# Side-chain requirements of a minibinder against a phage gp6-like head-tail connector protein

The starting design, a 65-residue minibinder, lay with its second strand paired against a strand of the target, a phage gp6-like head-tail connector protein. All structures and effects on binding described here came from computation rather than measurement.

Target sequence: MALPALATTDQLAAWMQRERDELPEGAALVLDVASRIVRTEARQNFTRGTSSATLYPREGWAALPQRPVISVQEVRRGGQLVPPDRWQLVRDRVRVLGGDQAVTVTYTHGYASVPADVLAVVLTLASRVLTNPSDLRQESVGSVSVTYSAETIGASLAPADRDLLARYRRRVAVVGLL

Starting binder sequence: SFYSRYKVYVVLIEVGDDVYLTYFYFPLGTSEREALRRVRRTIREEFGEEALKNYRLSNHRRRRQ

Computed backbone of the complex, before any changes:
Amino acid sequence: MALPALATTDQLAAWMQRERDELPEGAALVLDVASRIVRTEARQNFTRGTSSATLYPREGWAALPQRPVISVQEVRRGGQLVPPDRWQLVRDRVRVLGGDQAVTVTYTHGYASVPADVLAVVLTLASRVLTNPSDLRQESVGSVSVTYSAETIGASLAPADRDLLARYRRRVAVVGLL
Amino acid sequence: SFYSRYKVYVVLIEVGDDVYLTYFYFPLGTSEREALRRVRRTIREEFGEEALKNYRLSNHRRRRQ
């Protein structure tokens, strides 16, 4: 749970046309769940950050899983630094000379601010959970608690929103595809 | 309204890779101490002892005073 929510409670309040103080205090937790669901569907963190990935090149090329790629800080193979003249960043892929053995790439990725279309999906999902919990799934009559799994909440995504997130999951086709 | 009839807590629970959002509803007269005790008991019973180390709780209505 290291990543921040993709939306703020201020943004959620504005989305729902409510005053900031009208939202339940639990709105932040709901935004965290909605953000996790959206990240899982898109297989993207969206939030600007630096991470490492271990990749197995094919014909020297390795696709970096988080996008957009801003910069590559280092490439290592077997714990050894690969000199900068033996690798090259091209869009969201790294070409690494010296064969297809595993490489560990440390790189900066993601957006300075959450894309508007992603933000709308997060806010839509969060507002749905806040306004009518029973819309998400069945509740136990007379129980002290009602539980919704992230999978159940995510299953309620509208087809258009799911398609939008799938586009973020897929790489953009380019000439000379790998 | 729904929130005028209950003290409501929302809890984020993580068990391995699974994430759950659980709403707890208590009568308005329930003390914070009693509510938390029941929340922790339910988490232990439904999600296991390890979940007690990883949950995040917010008072869905009463956190603001």
């Amino acid at each position: 749970m290291a990543l921040p929510a993709l939306a703020t409670t201020d943004q959620l309040a504005a989305w729902m046309q409510r005053e900031r103080d009208e939202l339940p205090e639990g709105a932040a937790l709901v935004l965290d769940v909605a953000s996790r669901i959206v990240r899982t569907e898109a297989r993207q963190n969206f939030t600007r950050g630096t991470s490492s990935a271990t990749l197995y090149p094919r014909e020297g090329w390795a696709a970096l899983p988080q996008r957009p790629v801003i910069s590559v800080q280092e490439v290592r193979r077997g714990g050894q630094l690969v000199p900068p003249d033996r690798w090259q960043l091209v869009r969201d892929r790294v070409r690494v000379l010296g064969g297809d053995q595993a490489v560990t790439v440390t790189y900066t990725h993601g957006y300075a601010s959450v894309p508007a279309d992603v933000l709308a999906v997060v806010l839509t999902l969060a507002s749905r959970v806040l306004t009518n919990p029973s819309d998400l799934r069945q509740e136990s009559v007379g129980s002290v608690s009602v539980t919704y799994s992230a999978e159940t909440i995510g299953a309620s995504l509208a087809p258009a929103d799911r398609d939008l997130l799938a586009r973020y999951r897929r790489r953009v086709a380019v000439v000379g595809l790998l | 309204s729904f929130y005028s009839r209950y003290k409501v807590y929302v809890v984020l629970i993580e068990v391995g890779d699974d994430v759950y959002l659980t709403y707890f509803y208590f009568p308005l007269g329930t003390s914070e101490r009693e509510a938390l005790r029941r929340v922790r008991r339910t988490i232990r019973e439904e999600f296991g002892e390890e979940a007690l180390k990883n949950y995040r709780l917010s008072n869905h209505r009463r956190r603001r005073q």

Backbone hydrogen bonds joined binder Val19, Leu21, Tyr23 and Tyr25 to target Ala150, Tyr148, Val146 and Val144, respectively. Binder Val10, Leu12 and Leu21 covered a target helix bearing Gly26, Leu29 and Val33, while binder Glu14 and Arg56 formed salt bridges with target Arg36 and Asp32. Each step made one change to the running best, initially this design.

## The paired strand and the C-terminal loop

The first step, p.Leu21Lys, replaced a second-strand leucine that rested against target Val33. With this change applied, predicted binding went down. No reliable pose emerged, but a long, charged side chain probably suited this nonpolar site less well than leucine did.

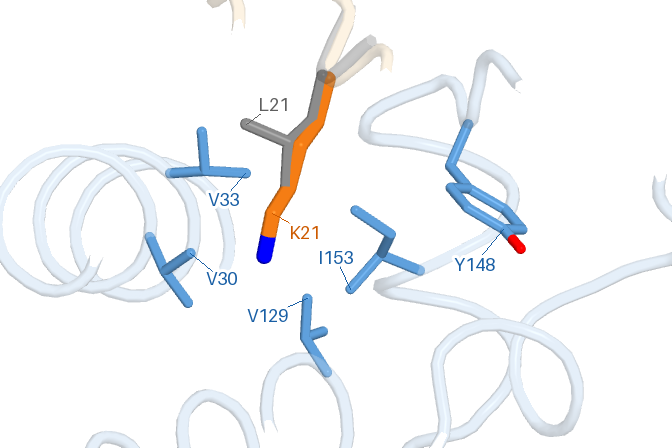
The p.Leu21Lys variant laid onto the earlier pose, with the old side chain gray, the new one orange, and target Val30, Val33, Val129, Tyr148 and Ile153 blue. Throughout, dashed lines are the polar contacts of just the one model drawn; the text counts only contacts that most of the models share.

In the C-terminal loop, p.Arg64Val removed an arginine that had no persistent target contact. Predicted binding was roughly level with the running best, and the change was not kept. Valine found no steady partner either, and the loss of contact between target Leu29 and binder Val10 and Ser58 apparently mattered little.

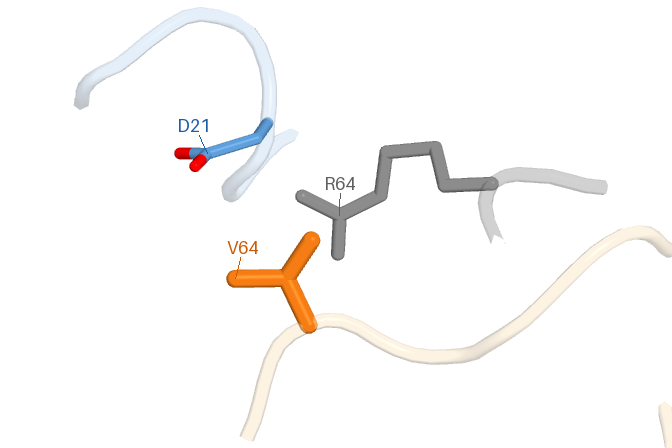
The p.Arg64Val change with target Asp21, the old binder laid onto the new pose.

The change p.Tyr23Phe took the hydroxyl from a second-strand ring lying against target Val129 and Tyr148. Once it was introduced, predicted binding improved, and the variant became the running best. Phenylalanine kept both contacts and the backbone bond to target Val146; binder Leu21 gained contact with target Leu29, while binder Thr22 lost its packing against target Thr147. The largely hydrophobic surroundings plausibly favored a ring with no polar group to bury.

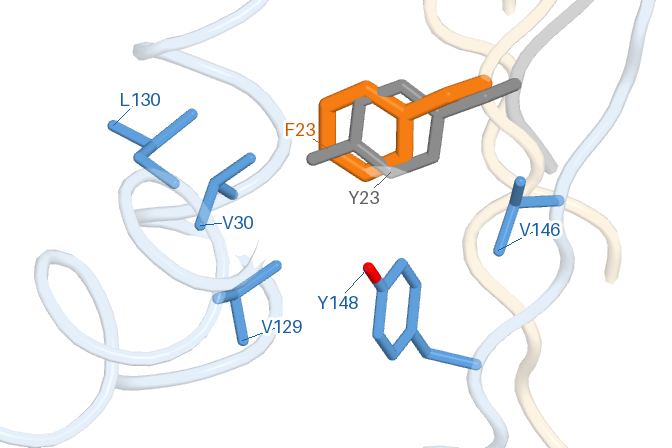
The p.Tyr23Phe change among target Val30, Val129, Leu130, Val146 and Tyr148.

Next, p.Arg56Gln replaced the loop arginine that touched target Leu29 and paired with target Asp32. The binder carrying it approximately matched the running best in computed binding and was set aside. Glutamine kept the packing without the salt bridge, suggesting that this charge pair contributed little.

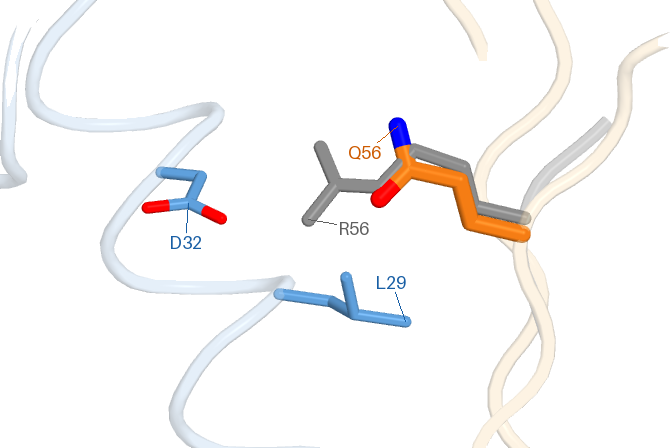
The p.Arg56Gln change beside target Leu29 and Asp32.

Further along the loop, p.Arg63Tyr replaced an arginine that formed a salt bridge with target Glu25 and hydrogen bonds to the backbone of target Asp21 and Leu23. The net prediction was essentially unaffected binding, and arginine stayed. Tyrosine held no lasting contact, so these polar interactions seemed dispensable.

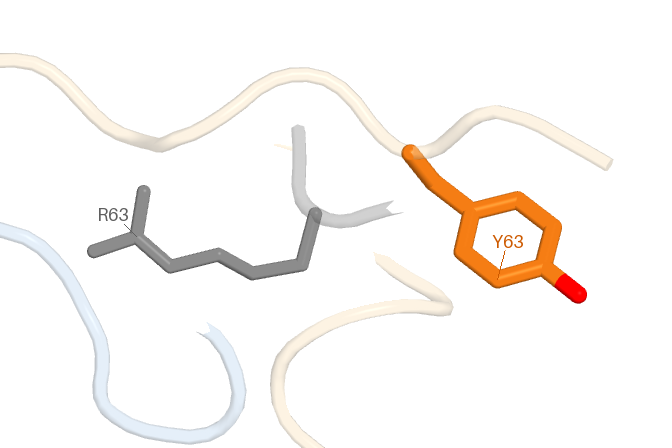
The p.Arg63Tyr change, with the old binder laid onto the new pose.

## Both faces of the paired strand and the adjoining loop

The change p.Tyr20Glu put an acid in place of a second-strand ring that lay across target Thr147 and Ser149. When it was applied, modelled binding fell. Glutamate still touched both residues, and binder Tyr3 gained contact with target Leu130, but a flexible, charged side chain may have covered the strand less effectively than a flat ring.

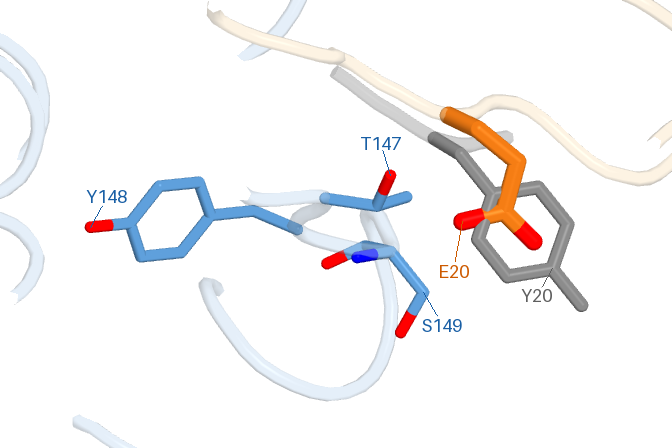
The p.Tyr20Glu change opposite target Thr147, Tyr148 and Ser149.

On the same face, p.Thr22Arg replaced a threonine hydrogen-bonded to target Thr147. Predicted binding was far below the running best. The complex could not be modelled with confidence; plausibly, the position needed a short, strand-favoring residue that could preserve the hydrogen bond.

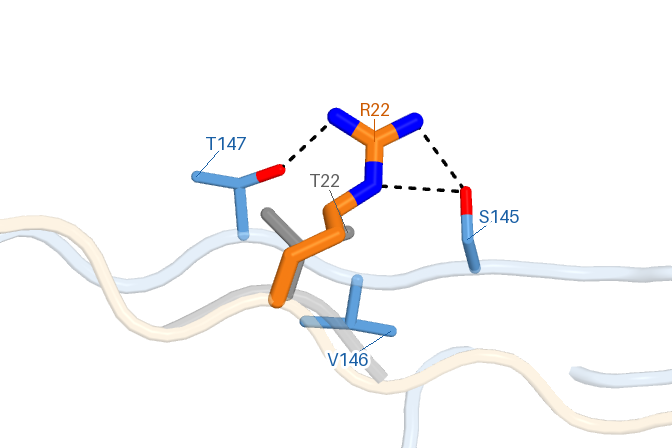
The p.Thr22Arg change opposite target Ser145, Val146 and Thr147.

With p.Leu21Gln, a neutral amide replaced the leucine that by now contacted target Leu29, Val30 and Val33. On its introduction, predicted binding weakened sharply. No dependable pose was obtained, but the result suggested that this hydrophobic patch disfavored a polar side chain even without a charge.

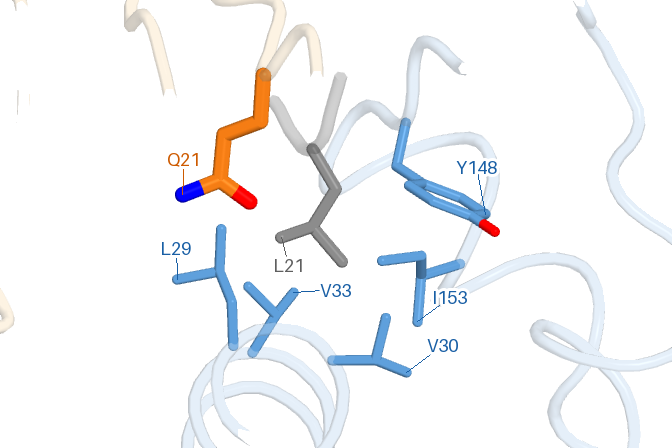
The p.Leu21Gln change among target Leu29, Val30, Val33, Tyr148 and Ile153.

Toward the strand's end, p.Tyr25Phe removed the hydroxyl from a ring resting on target Leu136. This binder was predicted to outperform the running best and took its place, with Phe23 retained. The packing and the backbone bond to target Val144 persisted, so the contacts did not explain the gain, although a less polar ring may have been easier to bury against leucine.

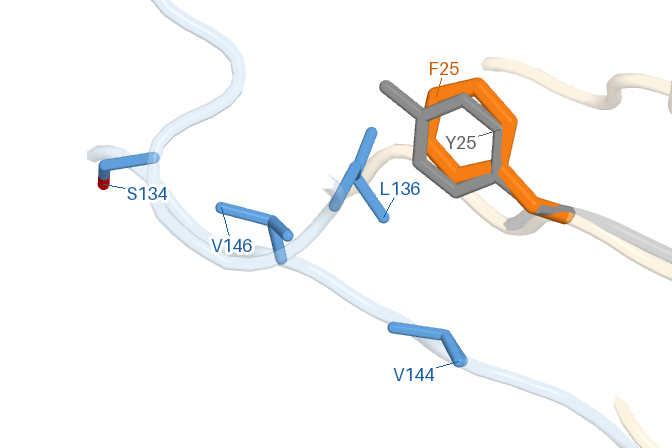
The p.Tyr25Phe change near target Ser134, Leu136, Val144 and Val146.

In the loop just beyond, p.Pro27Gln replaced a proline that sat against target Gly142. The computed result was much poorer binding. The binder's placement became uncertain, perhaps because proline's rigidity had helped shape the exit from the strand.

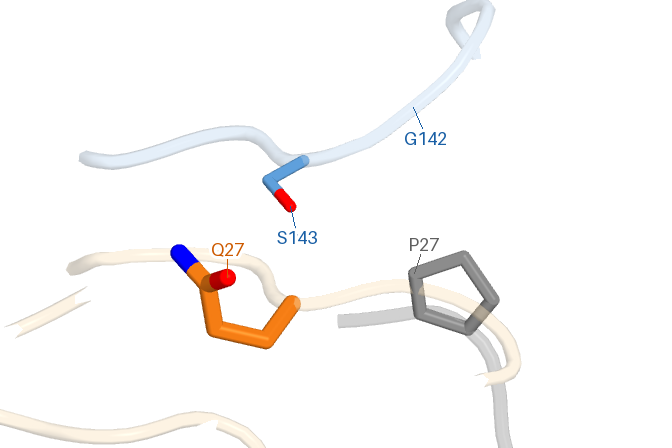
The p.Pro27Gln variant laid onto the earlier pose, with target Gly142 and Ser143.

The change p.Leu21Phe offered an aromatic ring to the leucine's partners, target Leu29, Val30 and Val33. With it applied, predicted binding dropped steeply. There was again no trustworthy pose; taken with lysine and glutamine, the result implied that the site required leucine's size and shape as well as its hydrophobicity.

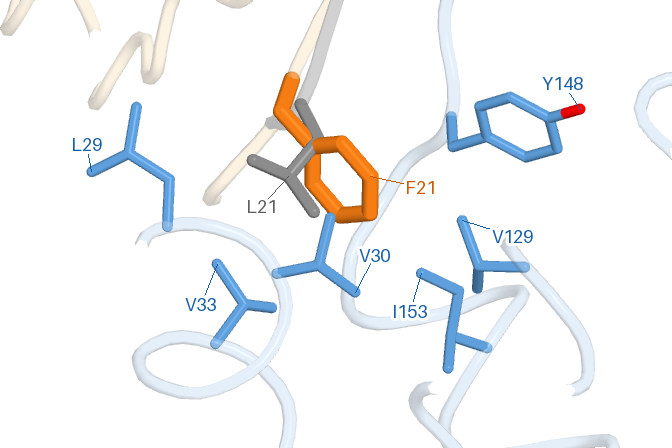
The p.Leu21Phe change among target Leu29, Val30, Val33, Val129, Tyr148 and Ile153.

## The margins of the interface

In the first strand, p.Val11Ala shortened a side chain that only grazed target Leu29. Predicted binding was far above the running best, and the change was carried forward with Phe23 and Phe25. Alanine made no steady target contact; binder Phe2 gained one with target Ser134, and binder Pro27 lost its own with target Gly142. These shifts hardly explained so large an effect, which may have arisen from repacking within the binder.

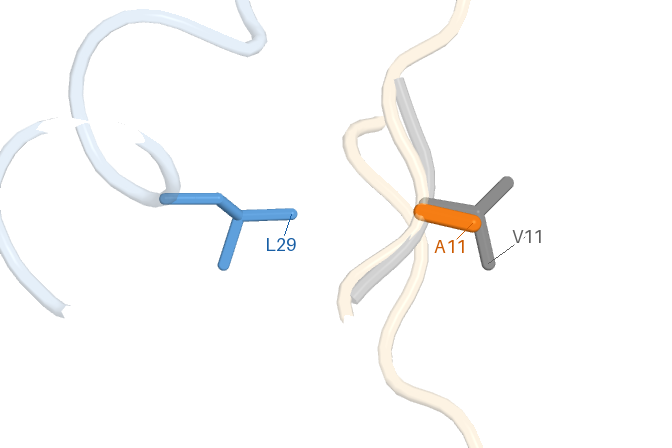
The p.Val11Ala change near target Leu29.

The change p.Phe26Arg replaced a second-strand ring that leaned on target Ser143. When it was introduced, modelled binding weakened greatly. Arginine held no stable contact, binder Phe2 lost target Pro133 and Leu136, and binder Phe23 lost target Leu130. The ring probably supported this neighboring packing, for which a new salt bridge from binder Lys7 to target Glu25 apparently could not compensate.

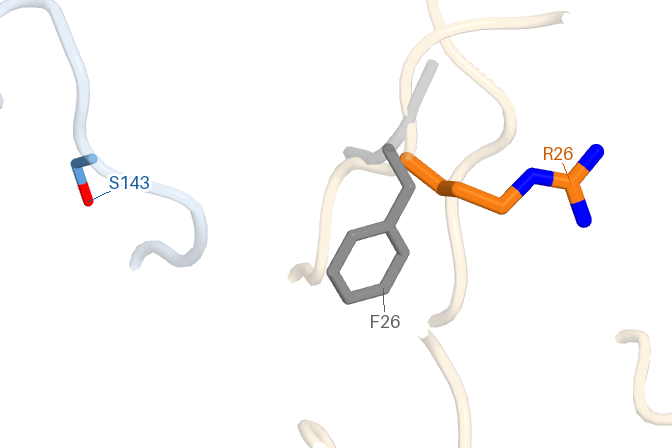
The p.Phe26Arg change beside target Ser143.

In the binder's helix, p.Phe47Leu reduced a residue that just brushed target Thr147. The resulting binder underperformed the running best in predicted binding. Leucine had no persistent target contact, though binder Thr22 regained packing against target Thr147. The contacts offered little explanation; the larger ring may have braced the binder's own fold.

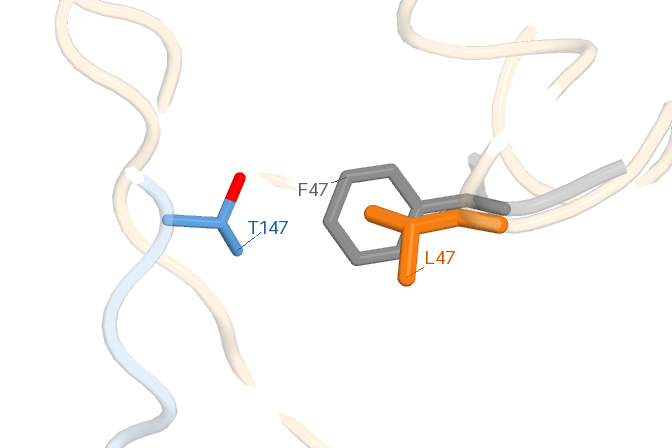
The p.Phe47Leu change near target Thr147.

In the first strand, p.Glu14Tyr replaced the glutamate paired with target Arg36. On balance, predicted binding was poorer. Tyrosine found no steady partner, and binder Phe25 lost contact with target Leu136. Target Arg36 instead met binder Asp17 and Val19 and no longer lay near the like-charged binder Arg56, but this apparently did not make up for the lost salt bridge and packing.

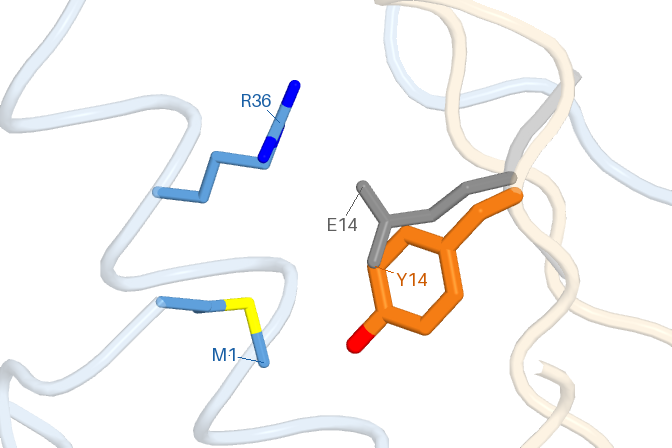
The p.Glu14Tyr change with target Met1 and Arg36.

The change p.Tyr20Leu substituted an aliphatic side chain for the ring spanning target Thr147 and Ser149. With it applied, computed binding went down. Leucine kept both contacts, as glutamate had, which suggested a preference for tyrosine's broad ring or its strand propensity over mere hydrophobicity.

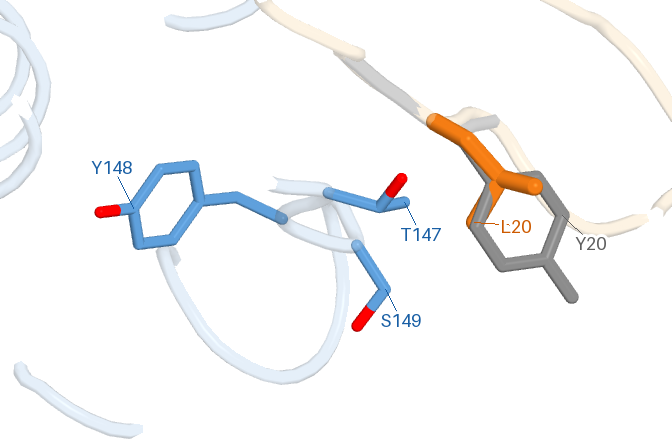
The p.Tyr20Leu change opposite target Thr147, Tyr148 and Ser149.

## The interface as a whole

The best design overall combined p.Val11Ala, p.Tyr23Phe and p.Tyr25Phe. It had a confidently modelled interface and was predicted to bind far better than the starting design.

Final binder sequence: SFYSRYKVYVALIEVGDDVYLTFFFFPLGTSEREALRRVRRTIREEFGEEALKNYRLSNHRRRRQ

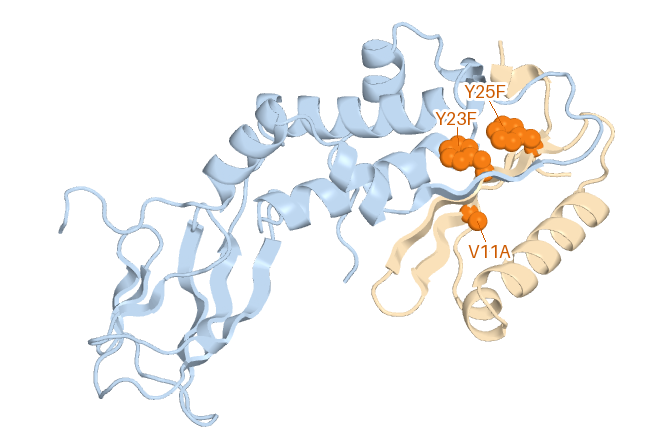
The final complex, with the target pale blue, the binder pale orange, and side chains differing from the start as orange spheres.

The predictions favored a binder strand paired along target Val144 to Ala150, with closely fitting nonpolar side chains on one face: Leu21 against target Leu29, Val30 and Val33, Phe23 against target Val129, Leu130, Pro133 and Tyr148, and Phe25 against target Pro133 and Leu136. On the strand's other face they favored aromatic Tyr20 and Phe26 and the short, hydrogen-bonding Thr22. Elsewhere in the binder, they preferred a small alanine at position 11, an acidic Glu14 facing target Arg36, a rigid Pro27 and a bulky Phe47.

Binder Arg56, Arg63 and Arg64 each tolerated the one replacement tried. The predictions argued against polar or bulkier residues at binder position 21, hydroxyls on the rings at 23 and 25, and the charged substitutions tried along the paired strand.